# A minibinder on the strand edge of a Frankia peptidase domain

The surface covered by this binder centres on an exposed, glycine-rich strand, flanked by helices and loops. It belongs to a Peptidase M41 domain-containing protein from an unclassified Frankia. The 66-residue binder lays its own strand along that edge and rests two helices on the surrounding surface.

Target sequence: MSIRRLLTSRGPSLERQQTIAIHEAGHAVAARMLGATDIAVNVGRRAGGFSFTFDGSAYDEAVILLAGHEAEVALTGADSGGASYDLKQARKVLRYQLVPLASAGTTAAELVRGARLDIEAEAARLLDGALIGRRAA

Starting binder: LLEAFQRAFEAFEEVVESAPPGTDPEVFVDAADEIIAEVREEDGLPPTENINLFFIPPDEDDEEEQ

The predicted pose of the binder on its target:
């Protein structure tokens, strides 16, 4: 029996799905707080997804996009490195707004801190849905 | 939007699950862009409707064999 395989198999797989759920919960809670609609989330084995309808400001849209990463950092204490697409899209949304990405990131972090309990509850619900095959509406 | 999102997520999940270990994360970012652009065109999604995709990059430990 390979000790290396046992240690590797047990840790990353469980942590991975939990991280995905936390990331998507950050998005969903932030989106609701900022007035987005049609919010849907998927939690898979190595991928997550988030969809929403939003006609508010570009700044608030960037905050929604950054909230997943900020929830990971705040709740898990680690950066998975998977928020690269979110960061790319947030930069794109802010391109013509003359606003630093870091400013939207700070706002997202503050929002996540204030909504921590809601995000934790949402993440738990998303994990249950993924295990049962249910989806958030 | 929901149907487009589900199609996009399923396509993206296939890309992430089939990628070899050590695949550059930019490959997944580019794949997400391409997939989302395709479903936006197919379903005629207005600019207010957004799809976003997240991944955890595979590494050698995640691709364990029997």
């Amino acid at each position: 029996m390979s000790i290396r395989r046992l240690l590797t198999s047990r840790g990353p797989s469980l942590e991975r799905q939990q991280t995905i759920a936390i990331h998507e919960a950050g998005h969903a809670v932030a989106a609701r707080m900022l007035g987005a609609t049609d919010i849907a989330v998927n939690v898979g084995r190595r991928a997550g997804g988030f969809s929403f309808t939003f006609d508010g400001s570009a700044y608030d849209e960037a905050v929604i996009l950054l909230a997943g990463h900020e929830a990971e950092v705040a709740l898990t204490g680690a950066d998975s490195g998977g928020a690269s697409y979110d960061l790319k899209q947030a930069r794109k949304v802010l391109r013509y707004q003359l606003v630093p990405l870091a400013s939207a990131g700070t706002t997202a972090a503050e929002l996540v801190r204030g909504a921590r309990l809601d995000i934790e509850a949402e993440a738990a619900r998303l994990l249950d849905g993924a295990l049962i095959g249910r989806r958030a509406a | 939007l929901l149907e487009a999102f589900q199609r996009a997520f399923e396509a993206f999940e296939e890309v992430v699950e089939s990628a070899p270990p050590g695949t550059d994360p930019e490959v997944f970012v580019d794949a997400a862009d391409e997939i989302i652009a395709e479903v936006r065109e197919e379903d005629g999604l207005p600019p207010t409707e957004n799809i976003n995709l997240f991944f955890i990059p595979p590494d050698e430990d995640d691709e364990e064999e029997q």

All structures and effects on binding here are computational judgments drawn from predicted complexes, not measurements. Each variant makes two swaps in the binder and is compared with the best design so far, from which it is built. Swaps are kept only when a variant takes over that role.

## The paired strand and its neighbours

The first variant changes isoleucine 56 to valine and glutamate 64 to isoleucine. Ile56 lies against target Arg16, Thr19 and Ile20, while Glu64 has no lasting contact. The variant shows essentially unchanged predicted binding. Val56 loses target Thr19 but keeps a backbone hydrogen bond to Arg46, and Ile64 stays free, so a small trim seems tolerable.

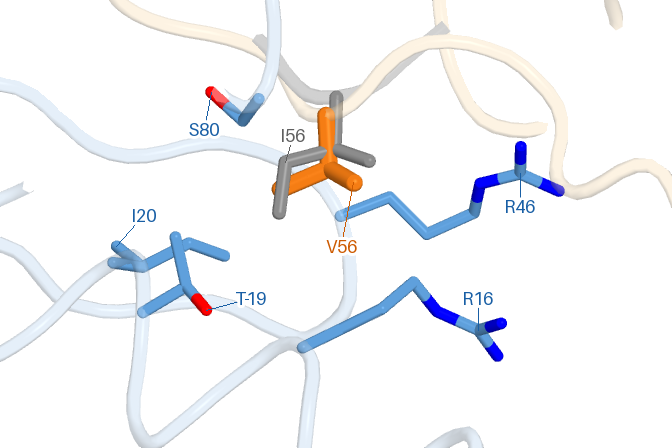
Isoleucine 56 to valine near target Arg16, Thr19 and Ile20, with the old side chain gray, the new one orange and target residues blue. Each close-up shows one of several predicted models, with close polar atoms joined by dashes; a bond that most other predictions lack is treated as absent in the text.

Next come glutamate 49 to arginine and phenylalanine 55 to threonine. Glu49 grazes target Phe52 and Thr53, and Phe55 rests on target Gly82. The modelled interaction is largely undisturbed. Arg49 hydrogen-bonds to target Ser51 and Thr55 to the target's Arg46 backbone, but binder Ile56 loses its own bond there, so gains and losses may cancel.

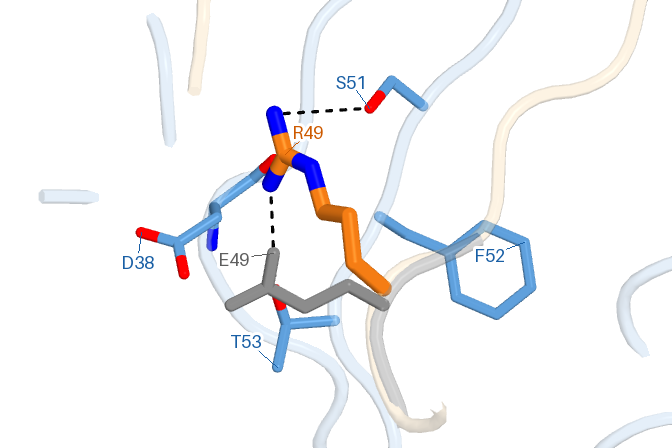
Glutamate 49 to arginine beside target Ser51, Phe52 and Thr53.

Asparagine 52 to tyrosine is paired with aspartate 62 to tryptophan. Asn52 bonds to target Asp86 and the Phe50 backbone, and Asp62 forms a salt bridge with target Arg16. This binder is expected to bind about as avidly as the best design so far. Tyr52 reaches target Phe52, Glu61, Leu65, Tyr85 and Gln89, and Trp62 lies on target Arg16 and Arg46. The added packing may only repay the polar contacts given up.

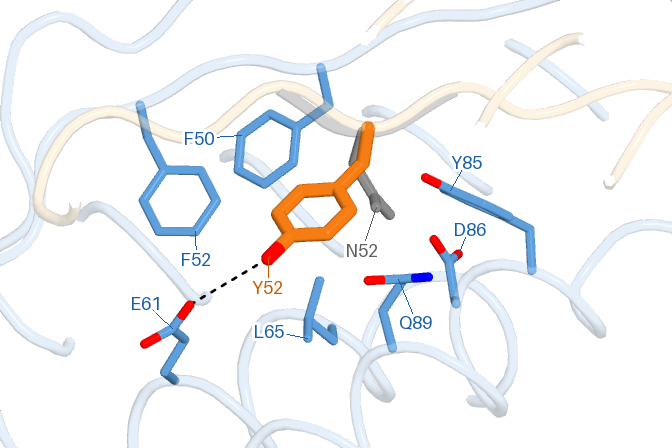
Asparagine 52 to tyrosine among target Phe52, Glu61, Tyr85 and Asp86.

## The first helix and the strand beside it

Another variant changes phenylalanine 5 to histidine and asparagine 52 to alanine. Phe5 covers target Ala40 to Asn42 and Gly49 to Ser51, while the Asn52 side chain bonds to target Asp86. If you make these swaps, predicted binding goes up, and this becomes the best design so far. His5 covers much the same patch and hydrogen-bonds to target Asn42, Ser51 and the Phe50 backbone. Ala52 keeps the strand pairing and meets target Tyr85. Either a better polar match or an easier fit could contribute.

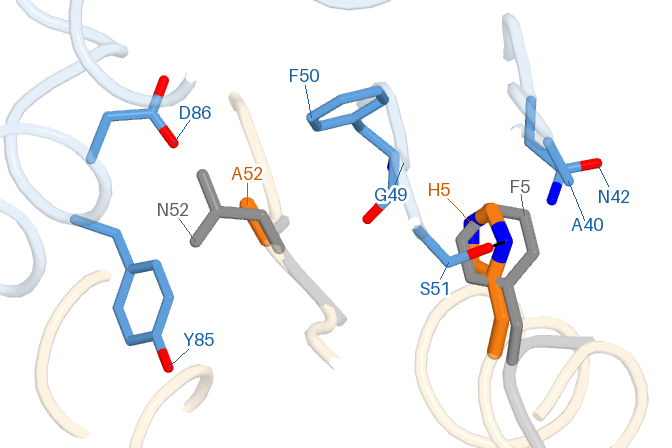
Phenylalanine 5 to histidine and asparagine 52 to alanine, with target Asn42, Phe50, Ser51 and Tyr85.

Glutamate 13 to arginine comes with phenylalanine 54 to arginine. Glu13 touches target Ala47 and bonds to the Arg45 backbone; binder Phe54 sits among target Ile20, His23, Gly48, Glu72, Gly82 and Ala83. The predicted consequence for complex formation is a loss. Arg54 bonds to target His23 and reaches Glu24 but leaves Glu72, Gly82 and Ala83. A charged chain probably fills this pocket less well than a ring, though Arg13 also loses its bond.

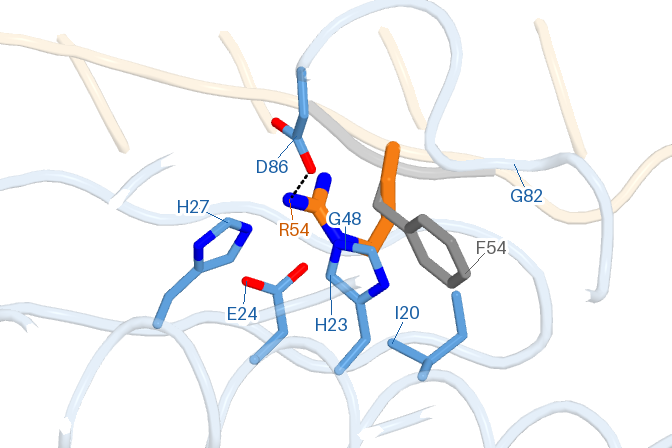
Phenylalanine 54 to arginine among target Ile20, His23 and Glu24.

Histidine 5 to methionine and asparagine 50 to glutamine alter the residue bonded to target Asn42 and Ser51 and the one paired with target Phe52. With them, the binder is predicted to grip about the same. Met5 keeps most of the packing without the hydrogen bonds, and Gln50 behaves like Asn50, which suggests that the histidine's bonds are dispensable.

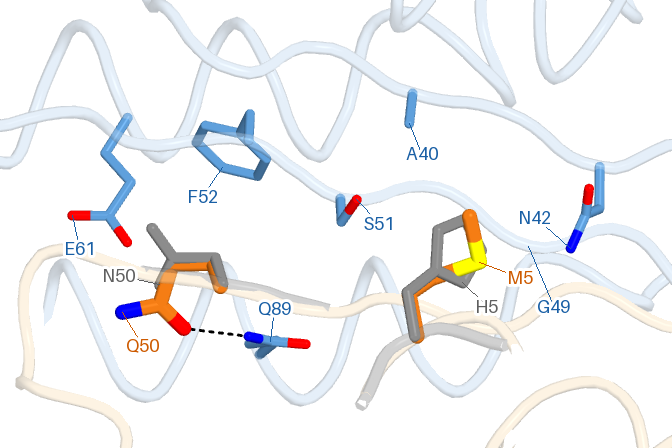
Histidine 5 to methionine and asparagine 50 to glutamine, with target Asn42, Ser51 and Phe52.

Glutamate 13 to arginine returns with asparagine 50 to serine. Glu13 contacts target Arg45 and Ala47, and Asn50 target Phe52. The variant shows little change in computed binding. Arg13 only brushes target Ala47, while Ser50 preserves the pairing, plausibly because that depends on the main chain.

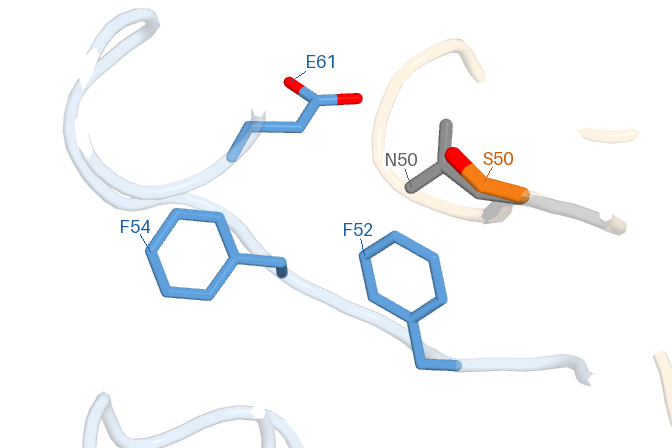
Asparagine 50 to serine near target Phe52, Phe54 and Glu61.

## The helices and the loops flanking the strand

Aspartate 33 to isoleucine accompanies threonine 48 to tyrosine. Asp33 forms a salt bridge with target Lys88; Thr48 bonds to the backbone of target Phe54 and touches Asp55. Due to these swaps, the predicted interaction is severely undermined. Ile33 meets target Tyr85 without the salt bridge, Tyr48 leaves its partners for target Gln89, and binder His5 loses some contact. Losing the charge pair, the backbone bond or both may be responsible.

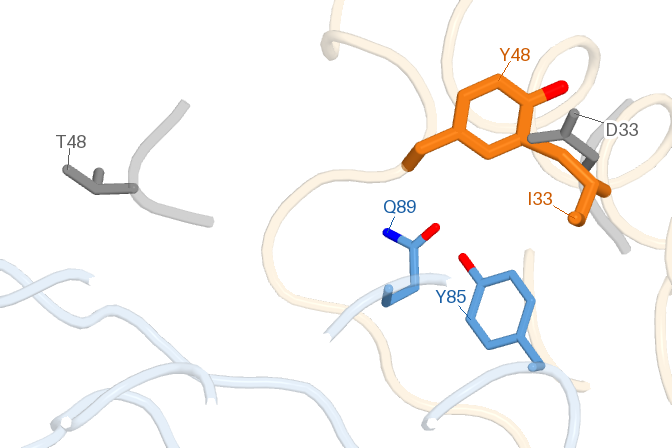
Threonine 48 to tyrosine and aspartate 33 to isoleucine near target Tyr85 and Gln89, with the old binder laid onto the new pose.

The next swaps are phenylalanine 9 to asparagine and phenylalanine 55 to histidine. Phe9 covers target Asn42, Ala47 and Gly48, and Phe55 touches target Gly82. This binder is expected to bind less avidly than the best design so far. His55 keeps its contact, but Asn9 reaches only target Asn42, and several other contacts lapse. A broad ring may suit this patch of small residues, although neither swap is tested alone.

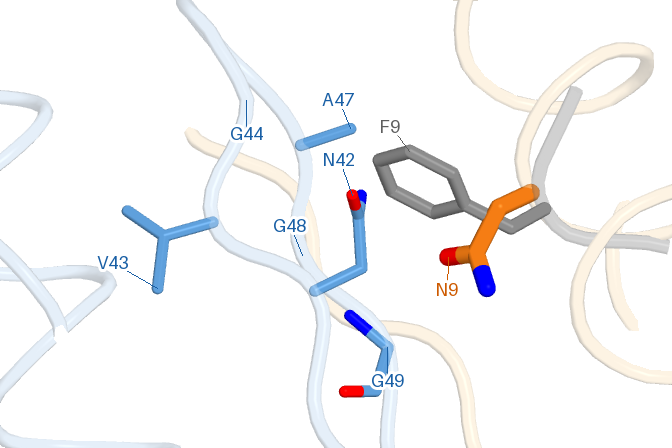
Phenylalanine 9 to asparagine over target Asn42, Ala47 and Gly48.

Valine 16 to phenylalanine is combined with isoleucine 56 to serine. Val16 leans on target Arg46, and Ile56 on target Arg16, Thr19 and Ile20. If you make both swaps, predicted binding goes down. Phe16 keeps the same partner, and Ser56 retains the contacts that Val56 had, so contacts alone do not explain the drop. Serine's polarity or phenylalanine's bulk might.

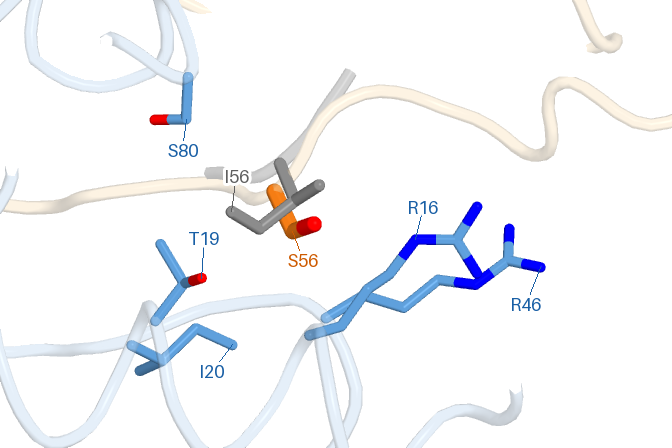
Isoleucine 56 to serine beside target Arg16, Thr19 and Ile20.

Glutamate 13 to arginine now joins proline 58 to lysine. Glu13 contacts target Arg45 and Ala47, while Pro58 scarcely reaches target Arg46. The computed consequence is a gain in binding, making this the best design so far. Arg13 makes little contact, Lys58 lies along target Arg46, and new backbone bonds link binder Phe55 to target Gly82 and binder Pro57 to target Arg46. Removing a proline may let the loop settle, but a contribution from Arg13 cannot be excluded.

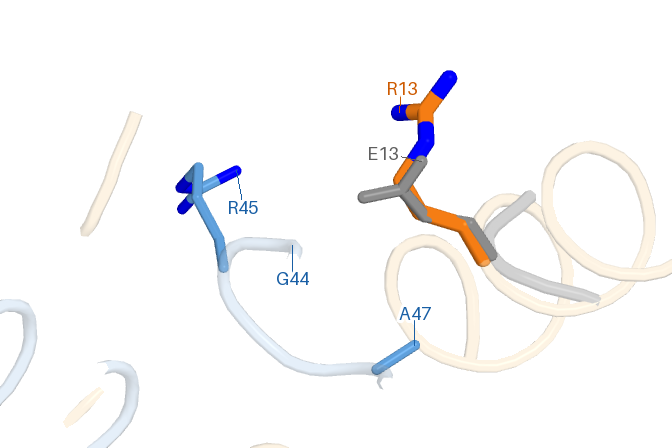
Glutamate 13 to arginine near target Gly44, Arg45 and Ala47.

Phenylalanine 55 to histidine and lysine 58 to tyrosine replace the residues lying on target Gly82 and Arg46, respectively. With them, the binder is predicted to grip far worse. The pose shifts: His55 enters the pocket where binder Phe54 sat, Tyr58 leaves target Arg46, and binder Leu1 and His5 lose contacts. The strand seems to slip out of register, which His55 did not cause in its earlier pairing.

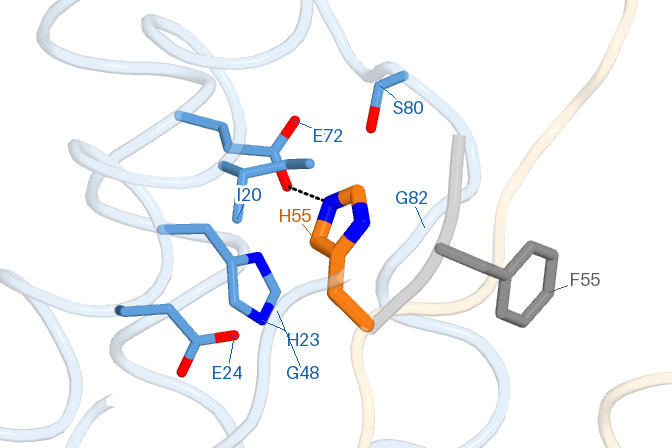
Phenylalanine 55 to histidine with target Ile20, His23, Glu72 and Gly82.

Aspartate 33 to glutamate and threonine 48 to asparagine revisit the salt bridge to target Lys88 and the contact with target Phe54 and Asp55. The variant shows about the same predicted binding. Glu33 pairs with target Lys88 and Lys92, while Asn48 keeps the backbone bond and hydrogen-bonds to target Asp55. Preserving charge and backbone pairing appears to be enough.

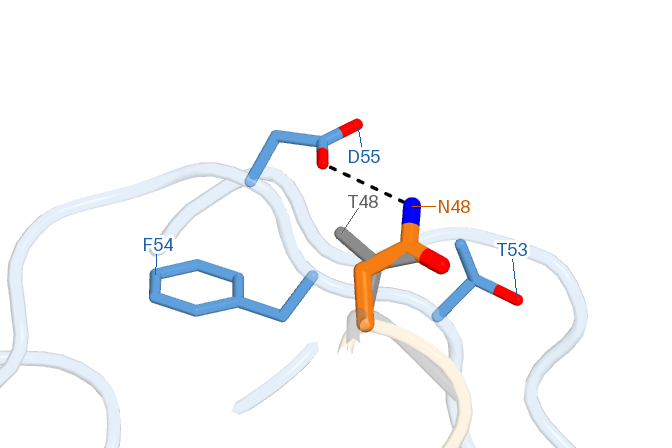
Threonine 48 to asparagine beside target Thr53, Phe54 and Asp55.

## Side chains along the strand

Glutamate 49 to tyrosine comes with phenylalanine 54 to methionine. Glu49 skims target Phe52 and Thr53, and binder Phe54 fills the pocket by target Ile20 and His23. The modelled interaction is essentially undisturbed. Tyr49 spreads over target Ser51 to Thr53, while binder Leu1 loses its contacts. Met54 stays in the pocket without reaching target Glu72 or Ala83. A flexible nonpolar chain may suffice there, unless Tyr49 is compensating.

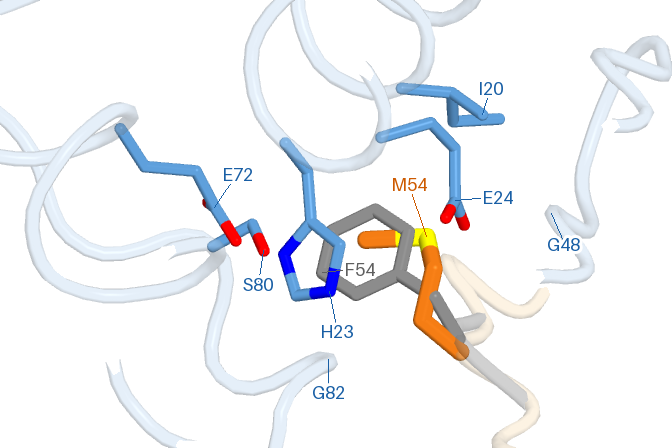
Phenylalanine 54 to methionine among target Ile20, His23, Gly48 and Gly82.

Threonine 48 to asparagine and asparagine 50 to histidine alter the residues paired with target Phe54 and Phe52. This binder should, by prediction, bind about as avidly as the best design so far. Both backbone bonds persist, and the side chains add bonds to target Asp55 and Glu61, perhaps gaining little over bonds to water.

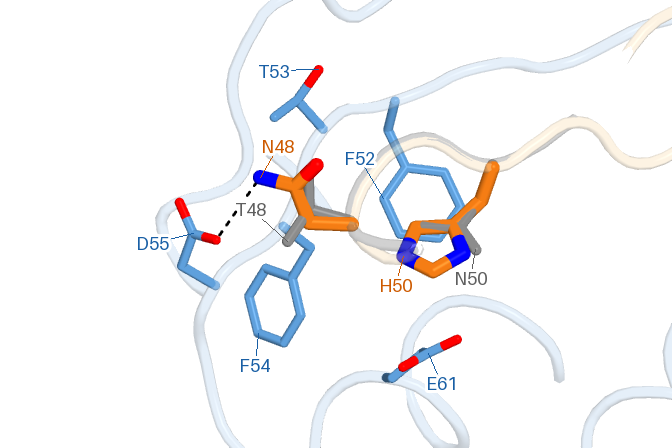
Asparagine 50 to histidine and threonine 48 to asparagine, with target Phe52, Asp55 and Glu61.

Valine 16 to phenylalanine is next tried with leucine 53 to alanine. Val16 rests on target Arg46; Leu53 lightly touches target Gly48, Gly49, Gly82, Tyr85 and Asp86. If you make these swaps, predicted binding falls steeply. The binder cannot be placed reliably, so its new contacts are unknown. Leu53 may fill space that supports the strand, but Phe16 also appeared in an earlier setback.

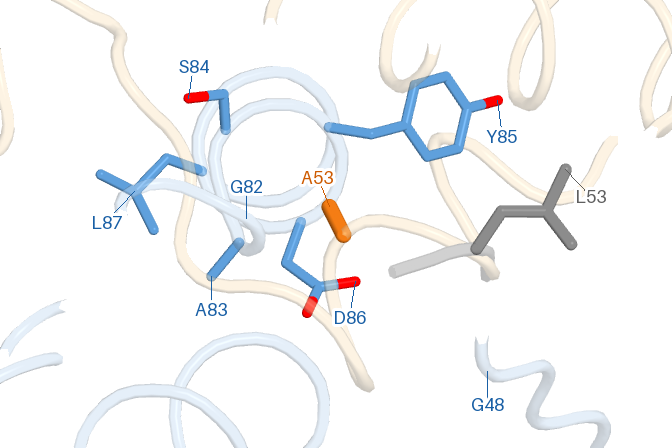
Leucine 53 to alanine near target Gly48, Gly82, Tyr85 and Asp86, with the variant laid onto the earlier design's pose.

Glutamate 17 to asparagine accompanies leucine 53 to methionine. Glu17 now only grazes target Arg45 and Arg46, and Leu53 sits loosely between target Gly49 and Tyr85. The predicted consequence for complex formation is a gain, and this becomes the best design so far. Asn17 stays peripheral, Met53 settles on target Gly49, and target Tyr85 gains contact with binder Ala52 while losing binder Asp33. Methionine may mould better to the bare glycine surface, though its effect is not isolated.

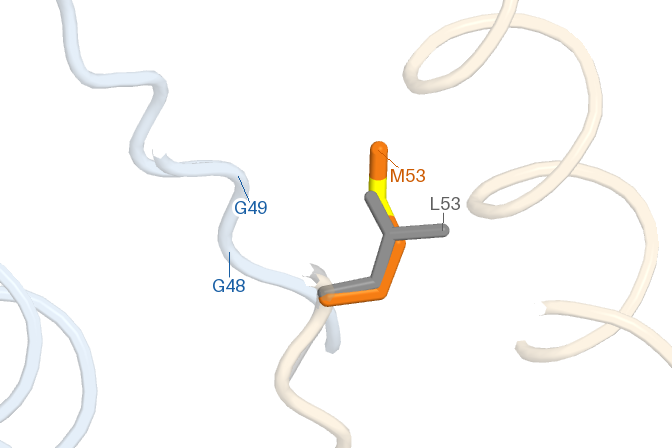
Leucine 53 to methionine against target Gly48 and Gly49.

Asparagine 50 to valine is paired with proline 57 to tryptophan. Asn50 pairs with target Phe52, and the Pro57 backbone bonds to target Arg46. With these swaps, the binder is predicted to grip worse. Val50 keeps its pairing, but target Arg46 loses both that bond and a salt bridge to binder Asp62. Proline may hold the loop in a useful shape.

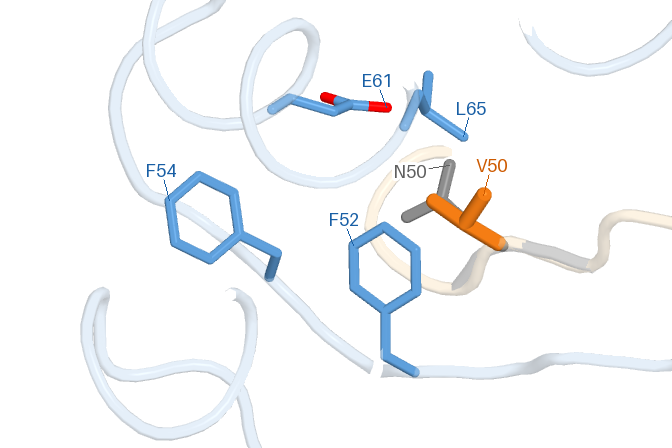
Asparagine 50 to valine near target Phe52, Glu61 and Leu65.

Asparagine 50 to histidine returns with glutamate 65 to aspartate. Asn50 lies on target Phe52, and Glu65 has no steady partner. The variant shows essentially unchanged predicted binding. His50 bonds to target Glu61 and the Phe54 backbone, while binder Thr48 loses its packing on target Phe54 and Asp65 just brushes target Arg45. Contact seems mostly to be redistributed.

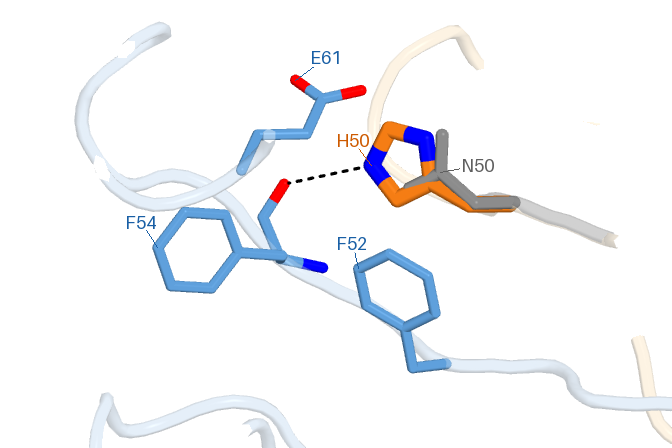
Asparagine 50 to histidine beside target Phe52, Phe54 and Glu61.

## The whole interface

The overall best design carries His5, Arg13, Asn17, Ala52, Met53 and Lys58. It is predicted to bind far better than the starting binder, and its interface is modelled with confidence.

Final binder: LLEAHQRAFEAFREVVNSAPPGTDPEVFVDAADEIIAEVREEDGLPPTENIAMFFIPKDEDDEEEQ

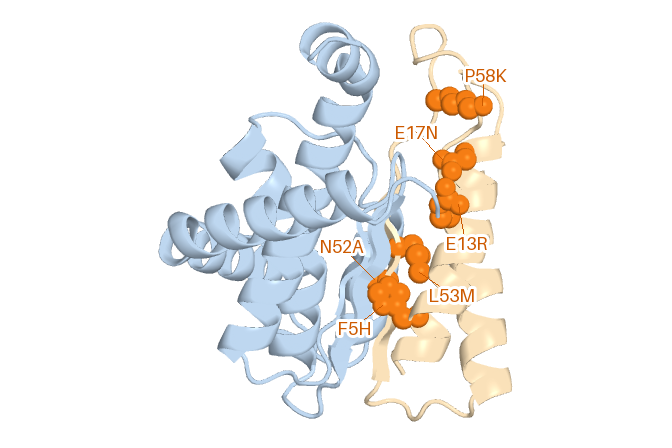
The final complex, with the target pale blue, the binder pale orange and side chains that differ from the start as orange spheres.

The predictions favor a binder whose backbone at positions 48, 50, 52, 54 and 56 pairs in register with target Phe54, Phe52, Phe50, Gly48 and Arg46. Along it they favor nonpolar side chains: methionine at 53, phenylalanine or methionine in the pocket at 54, and isoleucine or valine at 56. Alanine suffices at 52, and position 50 accepts several polar residues. On the helices they favor histidine or methionine at 5, an aromatic ring at 9 and an acid at 33 facing target Lys88. In the loop, Pro57 followed by Lys58 suits target Arg46.

Because the swaps come in pairs, the cautions are provisional. The predictions disfavor variants that put a charge at 54, shrink 9 or 56 to a small polar residue, cut 53 to alanine, add aromatic bulk at 16, 48, 57 or 58, remove the acid at 33, or place histidine at 55. Extra hydrogen bonds at the rim bring little predicted benefit, so backbone pairing and nonpolar fit come first.